Shaping a minibinder against Group-specific protein

A phenylalanine juts from a helix of Group-specific protein, offering an aromatic ring in a site otherwise rich in polar and charged side chains. A helical minibinder of 79 residues lies across this site, mainly by way of its third helix. All structures and outcomes here come from computation, and real binding may differ.

Target sequence: MRKVINLSDERKTKMELLKRKSRRANLVKELNFMTLTEEPFLDIEDNDLFCKNVFSLLNTWENKVQLQGDSYKEHIQKSIQVLKETIDTLEIAPKQGRQLFFRGNEIEAVLVNVDEVFSHLHKIIELTKFSVGYGDFILVSENFNFGFCIERTEYYYELSVWGIS

Starting binder sequence: SDADFSPEDLQLLEEIGADDSLSVSEAVRRARELLGGRTDPAAQQLVIQVAGDARFQRRKLEQSMTPEELEARRAALRQ

The predicted pose of the binder on its target:
């Protein structure tokens, strides 16, 4: 790991941090239908560590359900239907979790009320860009004891759900 | 659990997970080679962390790709 930074790279790094702060502010505006806390984001390093831990957990999750279809559009529609059906069967869910949003080559883990995600599922699906096939739907509690995730793979989508009983 | 691993090896593992030219499978393979093929829980935990880091880097890169573009990129990285 090299730590040497020249002045041009330092200026680019500061520019990217400012752009990320602007995108975070815009995301809060896009989420105006939700009740967000005063600090819904993690510091950038903590945010990225949280996201890395989510993907590490998903890499080892053994109870994934593969969603099949003849096209990625069918996969998306089946995934949305499965999300809706799974929500209807939930017995236990945490009050809060972190919904991942993909913006500007970054992933933001936003603290949200889980019941509001479920109530506004269609809008969350649109804002995560899952509905057009460019991202994943990932909702995970901060202690990782609950997850409600659909990930895009090469050919299909995979459902991972835990902590609902 | 890190008692068996040098700081230098841990740094190299971090670099493997952050290398966006590697597929997740290739990152895992390199991590296992660095760890001497060990299969004990401590070594497996480090391999899992490298896989998670690699997947995080892939998702950041792939978030604007269509499924067709994603398939082509993964095929190129794998082969």
């Amino acid at each position: 790991m090299r730590k040497v930074i020249n002045l041009s790279d330092e200026r680019k790094t500061k520019m990217e941090l400012l752009k990320r702060k602007s995108r975070r502010a815009n995301l809060v505006k896009e989420l105006n239908f939700m009740t967000l806390t005063e600090e819904p984001f993690l510091d950038i390093e903590d945010n990225d560590l949280f996201c890395k831990n989510v993907f590490s957990l998903l890499n080892t999750w053994e109870n994934k359900v593969q969603l099949q279809g003849d096209s990625y559009k069918e996969h998306i529609q089946k995934s949305i239907q499965v999300l809706k059906e799974t929500i209807d069967t939930l017995e236990i869910a945490p009050k809060q979790g972190r919904q991942l949003f993909f913006r500007g080559n970054e992933i933001e883990a936003v603290l949200v009320n889980v019941d509001e995600v479920f109530s506004h599922l269609h809008k969350i699906i649109e804002l995560t860009k899952f509905s057009v096939g460019y991202g994943d739907f990932i909702l995970v509690s901060e202690n990782f004891n609950f997850g409600f995730c659909i990930e895009r793979t090469e050919y299909y989508y995979e459902l991972s759900v835990w902590g609902i009983s | 659990s890190d008692a068996d691993f040098s700081p230098e090896d841990l740094q190299l593992l971090e670099e493997i997970g952050a290398d966006d030219s590697l597929s997740v499978s290739e990152a895992v393979r390199r991590a296992r080679e660095l760890l001497g093929g060990r299969t004990d829980p401590a070594a497996q935990q480090l391999v899992i962390q490298v896989a998670g880091d690699a997947r995080f880097q892939r998702r950041k890169l792939e978030q604007s790709m269509t499924p067709e573009e994603l398939e082509a990129r993964r095929a190129a990285l794998r082969q």

The first variant has histidine in place of the binder's Phe56, in the third helix, and proline in place of Arg78, in the fourth. It is predicted to bind worse than the starting design, which remains the running best. Phe56 nestles among the target's Asp48, Cys51, Lys52, Phe55 and Ile107, while Arg78 forms a salt bridge with target Glu154. Histidine is more polar than phenylalanine and proline has no charge, so either could be responsible; the variant has no reliable placement to inspect.

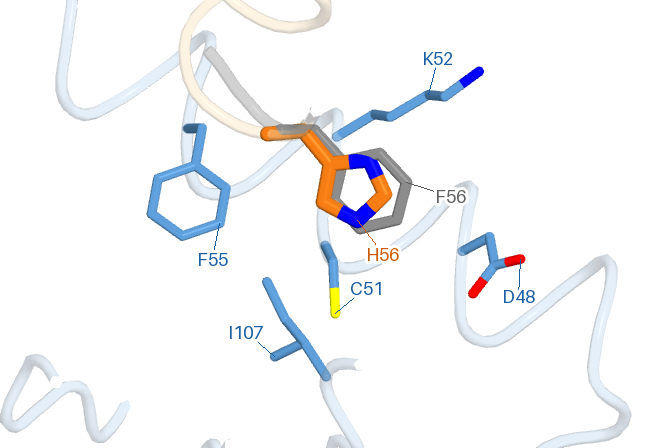
Histidine in place of binder Phe56 near target Cys51, Phe55 and Ile107, with the old side chain gray, the new one orange and target residues blue. Here and below, any dashes link polar atoms that lie close in one sampled model; a bond that most other predictions lack is treated as absent in the text.

Arginine in place of Gln44 and asparagine in place of Gln57, both in the binder's third helix, are together predicted to be advantageous. Gln57 only grazed target Lys52, neither new residue touches the target consistently, and binder Glu62 loses a backbone hydrogen bond to target Arg152. These contacts do not explain the gain. Both mutations enter the running best.

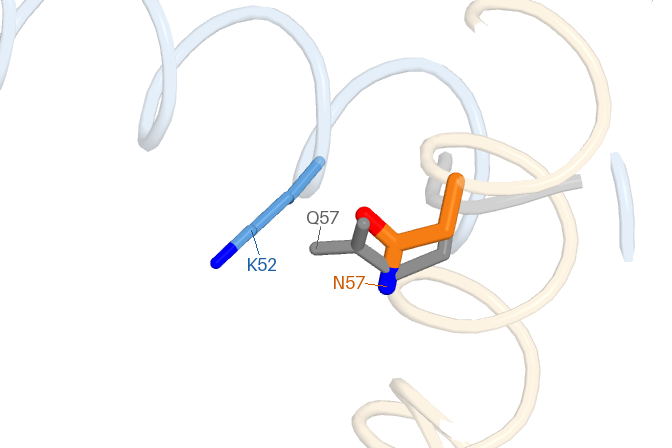
Asparagine in place of binder Gln57, with target Lys52.

With methionine in place of Gln49 and asparagine in place of Phe56, again in the third helix, the modelled interaction gets much weaker. No dependable binding arrangement emerges. Gln49 merely brushed target Ser56, so trading a well-embedded ring for a small amide is the likelier cause, though the pair cannot be separated.

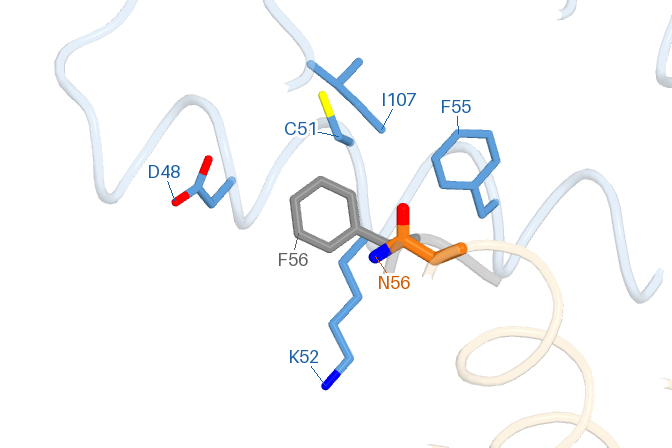
Asparagine in place of binder Phe56, with target Cys51, Phe55 and Ile107.

Another variant puts tryptophan in place of Phe56 and glutamine in place of Met65, in the loop after the third helix. It ranks far worse, and its position on the target is uncertain. Met65 had only a glancing contact with target Tyr134. Tryptophan is still aromatic, but its double ring may be too large for the space beside target Phe55.

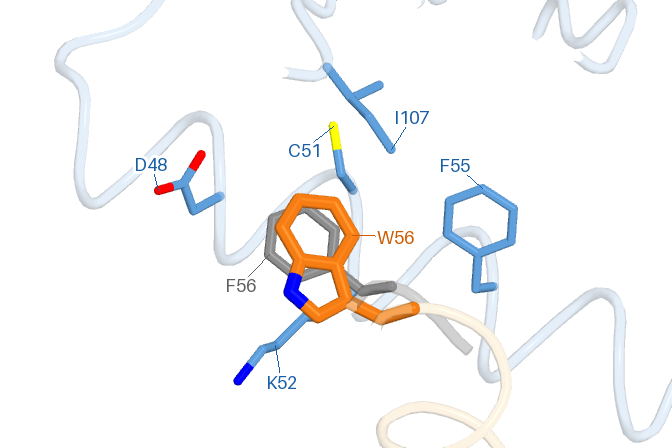
Tryptophan in place of binder Phe56, with target Lys52, Phe55 and Ile107.

Leucine in place of both Gly52 and Gln63, in the binder's third helix, is predicted to be very damaging. Gly52 sits just against the target's Lys52, Phe55 and Ser56, and Gln63 rests on target Phe102. A leucine where there was no side chain could push the helices apart, but without a trustworthy model of the complex that is conjecture.

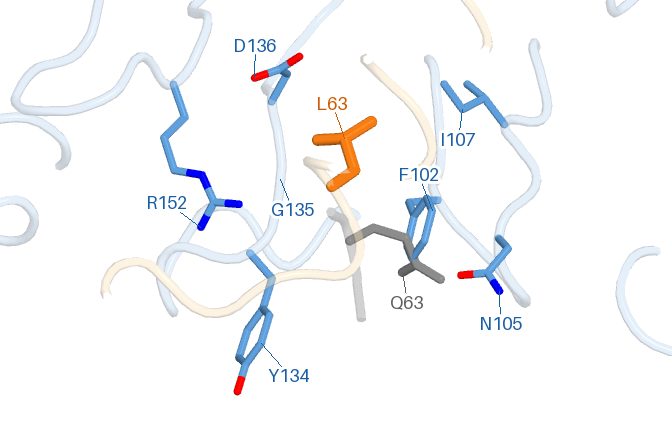
Leucine in place of binder Gln63, with target Phe102, Asn105 and Tyr134.

Lysine in place of Arg55, midway along the third helix, is predicted to bind far better. The arginine lay against target Phe55, hydrogen bonded to target Asn59 and paired with target Glu151, but it also came close to the positive charge of target Lys64. Lysine keeps the Phe55 contact and the salt bridge without that close approach, which probably relieves repulsion. Its side chain gives up Asn59, but the backbones of binder Ala51 and Ser64 gain hydrogen bonds to target Asn59 and Asn105, respectively. Binder Arg59 loses its own bridge to Glu151. Lys55 joins the running best.

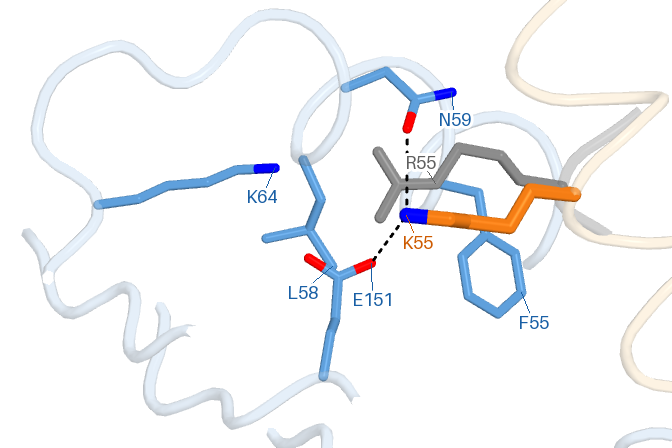
Lysine in place of binder Arg55, with target Phe55, Asn59, Lys64 and Glu151.

With glutamine in place of Lys60, further along the same helix, the design ranks worse. Lys60 stretches across the target's Asn105, Glu106 and Ile107 and forms a salt bridge with Glu106. Glutamine still touches Asn105 and Ile107 and hydrogen bonds to the Asn105 backbone, while binder Ala51 loses its bond to target Asn59 and binder Gln63 changes partners. A neutral hydrogen bond seems a poor substitute for the charge pair.

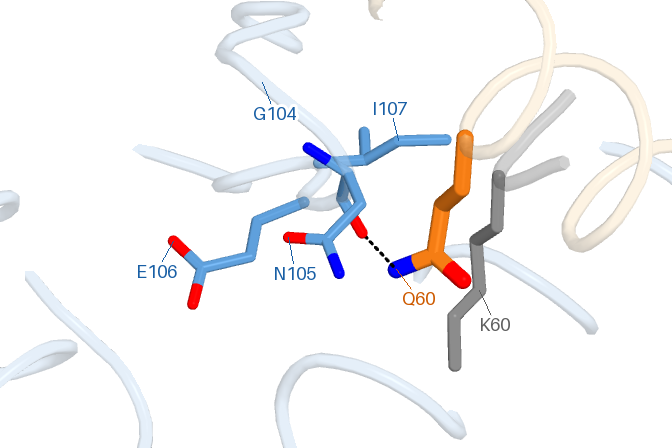
Glutamine in place of binder Lys60, with target Asn105, Glu106 and Ile107.

Leucine in place of Ile48, earlier in the third helix, together with glutamate in place of Phe56, is predicted to bind far worse. The variant finds no convincing seat on the target. Ile48 leaned on target Ser56 and Thr60, with a backbone hydrogen bond to the serine. Leucine is a modest change, whereas glutamate would bring negative charge into a greasy patch beside target Asp48, making it the stronger suspect.

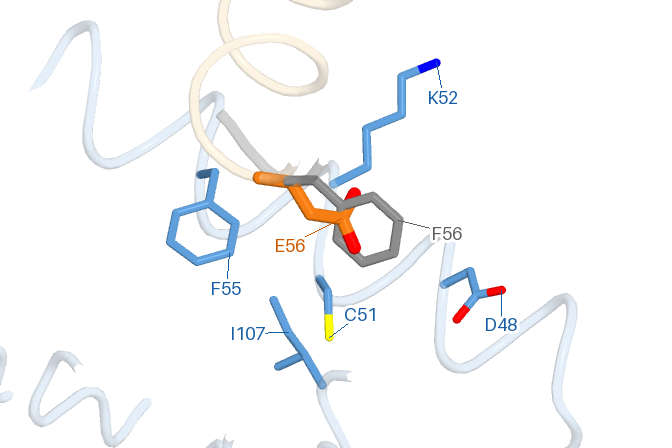
Glutamate in place of binder Phe56, with target Asp48, Phe55 and Ile107.

Glutamine in place of Lys60 returns, now with alanine in place of Gln63, and the modelled interaction gets weaker. The salt bridge to target Glu106 is again missing. Gln63 had hydrogen bonded to the target backbone from Arg103 to Glu106, while alanine only touches target Phe102. Since Gln60 alone already ranks worse, the loss cannot be pinned on the alanine.

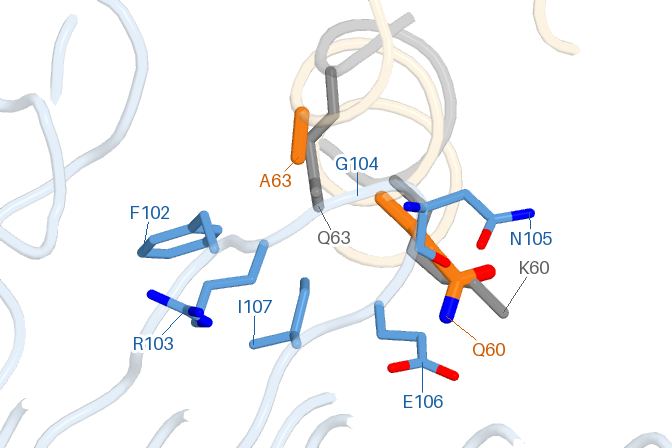
Alanine in place of binder Gln63 and glutamine in place of Lys60, with target Phe102, Asn105 and Glu106.

Tyrosine in place of Phe56 and glutamate in place of Lys60 are jointly predicted to be highly damaging. The binder's placement becomes unreliable. Tyrosine adds a hydroxyl that may not fit among the ring's neighbours, and glutamate would face target Glu106 with a like charge. Either could account for the result.

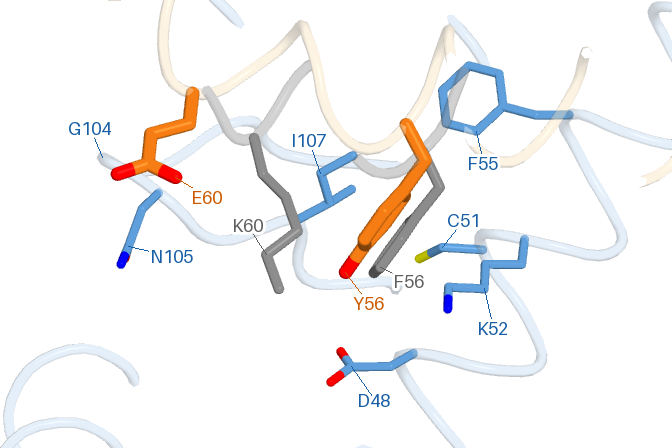
Tyrosine in place of binder Phe56 and glutamate in place of Lys60, with target Phe55, Asn105 and Ile107.

The next variant has glycine in place of Ala18 in the first helix, threonine in place of Asp20 in the following loop, and serine in place of Arg58 and alanine in place of Leu61 in the third helix. It is predicted to bind better. None of these positions holds a lasting contact with the target, before or after. Elsewhere, binder Lys55 gains a hydrogen bond to the target's Arg152 backbone, Gln63 shifts from the backbone of target Arg103 and Gly104 to that of Tyr134, and the binder's Thr66 backbone also bonds to Tyr134. The benefit may be an indirect reseating, with no single mutation identifiable as its source. The whole set is carried into the running best.

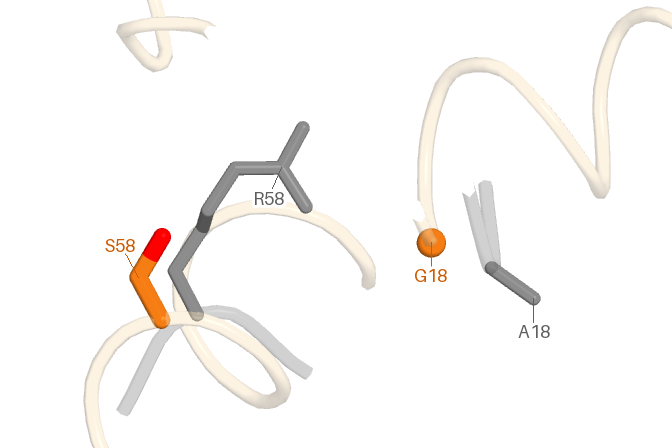
Serine in place of binder Arg58 and glycine in place of Ala18, with no target residue near enough to draw.

Leucine in place of Phe56, on its own, ranks far worse. Leucine still reaches the target's Lys52, Phe55 and Ile107 but no longer Asp48 or Cys51, and a new salt bridge from binder Asp53 to target Lys52 does not compensate. Because the mutation is isolated, it suggests that hydrophobicity is not enough: the patch seems to need the reach and flat shape of the ring.

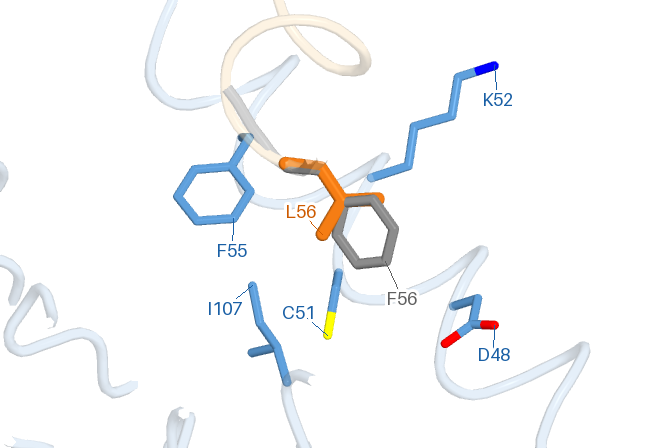
Leucine in place of binder Phe56, with target Asp48, Cys51, Lys52, Phe55 and Ile107.

With arginine in place of Phe56 and leucine in place of Arg59, a turn apart in the third helix, the modelled interaction gets far weaker. Arg56 keeps the ring's neighbours except target Asp48, but brings a charge near target Lys52. Leu59 touches the target's Phe55, Phe102 and Asp136, yet cannot make Arg59's salt bridge to Asp136 or its hydrogen bond to the Arg152 backbone. Binder Lys55 switches from target Glu151 to Asp136. Both mutations plausibly contribute.

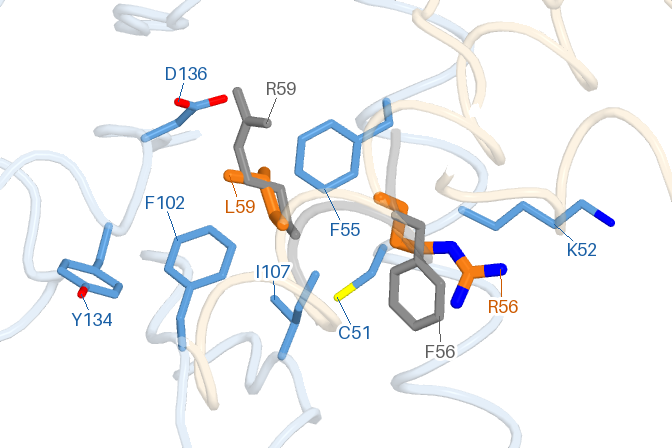
Leucine in place of binder Arg59 and arginine in place of Phe56, with target Phe55, Phe102 and Asp136.

Alanine in place of both Gly52 and Gln63 is predicted to be tolerated, ranking about level with the running best, which stays as it is. Ala52 fits against target Phe55 and Ser56. Ala63 touches target Phe102 and Arg103 but gives up the hydrogen bond to Tyr134, and binder Ile48 and Lys55 lose hydrogen bonds too. Added packing, and a new bridge from binder Asp53 to target Lys52, may offset these losses. Glutamine is evidently not essential at binder position 63.

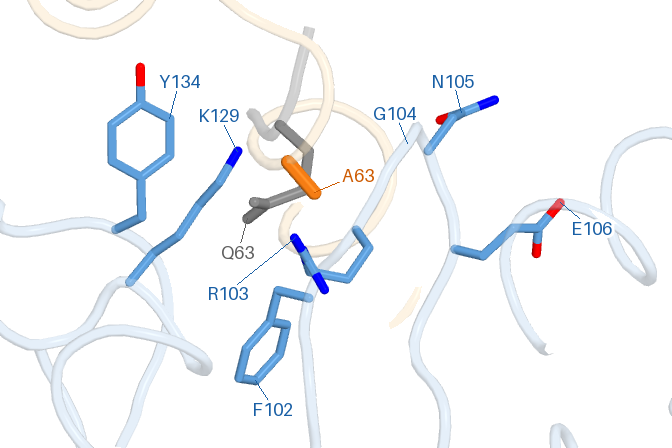
Alanine in place of binder Gln63, with target Phe102, Arg103 and Tyr134.

Proline in place of Glu14, in the first helix, and valine in place of Thr66, in the loop before the fourth, leave predicted binding about the same. Position 14 has no persistent target contact with either residue. Valine only skims target Tyr134, where the Thr66 backbone made a hydrogen bond, so that bond appears dispensable. Neither mutation is kept.

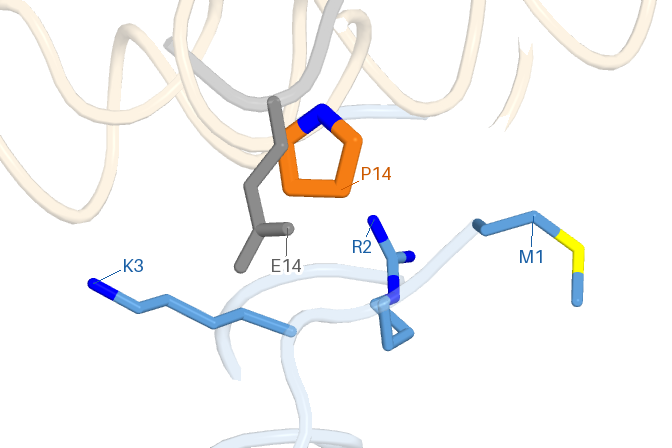
Proline in place of binder Glu14, with target Met1, Arg2 and Lys3.

Aspartate in place of Glu14 also ranks about the same and is not adopted. The shorter side chain keeps its charge and, like glutamate, forms no stable contact with the target, consistent with a position outside the interface.

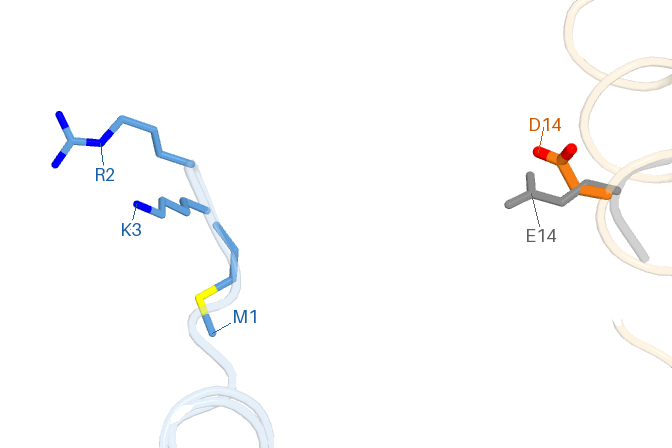
Aspartate in place of binder Glu14, with target Met1, Arg2 and Lys3.

A variant with aspartate in place of Gly52 and isoleucine in place of Gln63 is predicted to bind much worse. It yields no credible bound structure. Aspartate would wedge a charge against the target helix bearing Phe55, and isoleucine lacks the amide that bonded to the target's Tyr134 backbone. Alongside the leucine and alanine pairs, this suggests that at least one of these positions dislikes such substitutions, with crowding at position 52 a natural guess.

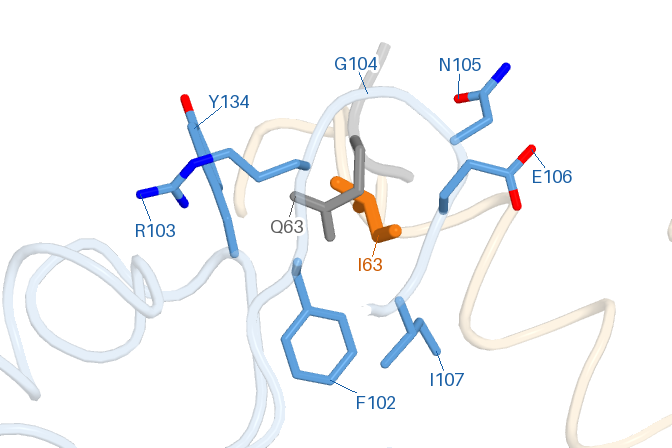
Isoleucine in place of binder Gln63, with target Phe102, Asn105 and Tyr134.

The best design overall carries Gly18, Thr20, Arg44, Lys55, Asn57, Ser58 and Ala61. It is predicted to bind far better than the starting design, and its interface is modelled with confidence.

Final binder sequence: SDADFSPEDLQLLEEIGGDTSLSVSEAVRRARELLGGRTDPAARQLVIQVAGDAKFNSRKAEQSMTPEELEARRAALRQ

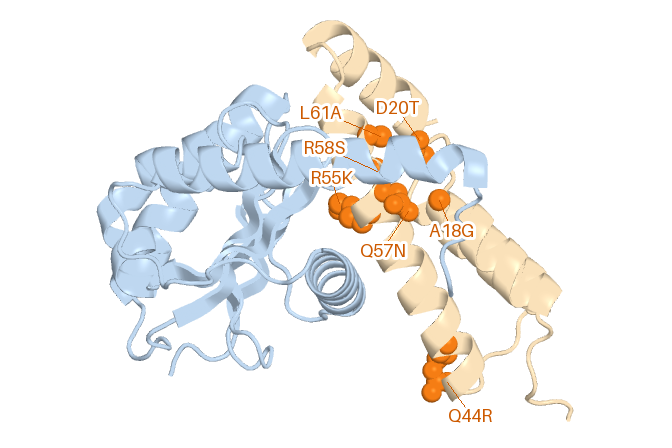
The whole final complex, with the target pale blue, the binder pale orange and side chains that differ from the start as orange spheres.

The predictions favor a binder that sets phenylalanine at position 56 among the target's Asp48, Cys51, Lys52, Phe55 and Ile107. Every variant replacing it ranks worse, although only leucine is tested alone. Around the ring they favor positive side chains matched to the target's acids: lysine rather than arginine at 55 for Glu151, lysine at 60 for Glu106 and, on less direct evidence, arginine at 59 for Asp136. Binder Ile48 supports one end against target Ser56 and Thr60, while Leu70, Arg74 and Arg78 extend the other over target Tyr134, Arg152 and Glu154.

The modelled results also favor glycine or alanine at binder position 52 and glutamine or alanine at 63, with the caveat that the two are mostly changed together. They argue against bulk or charge at 52, against removing the positive charge at 60, and against bringing a positive group close to target Lys64.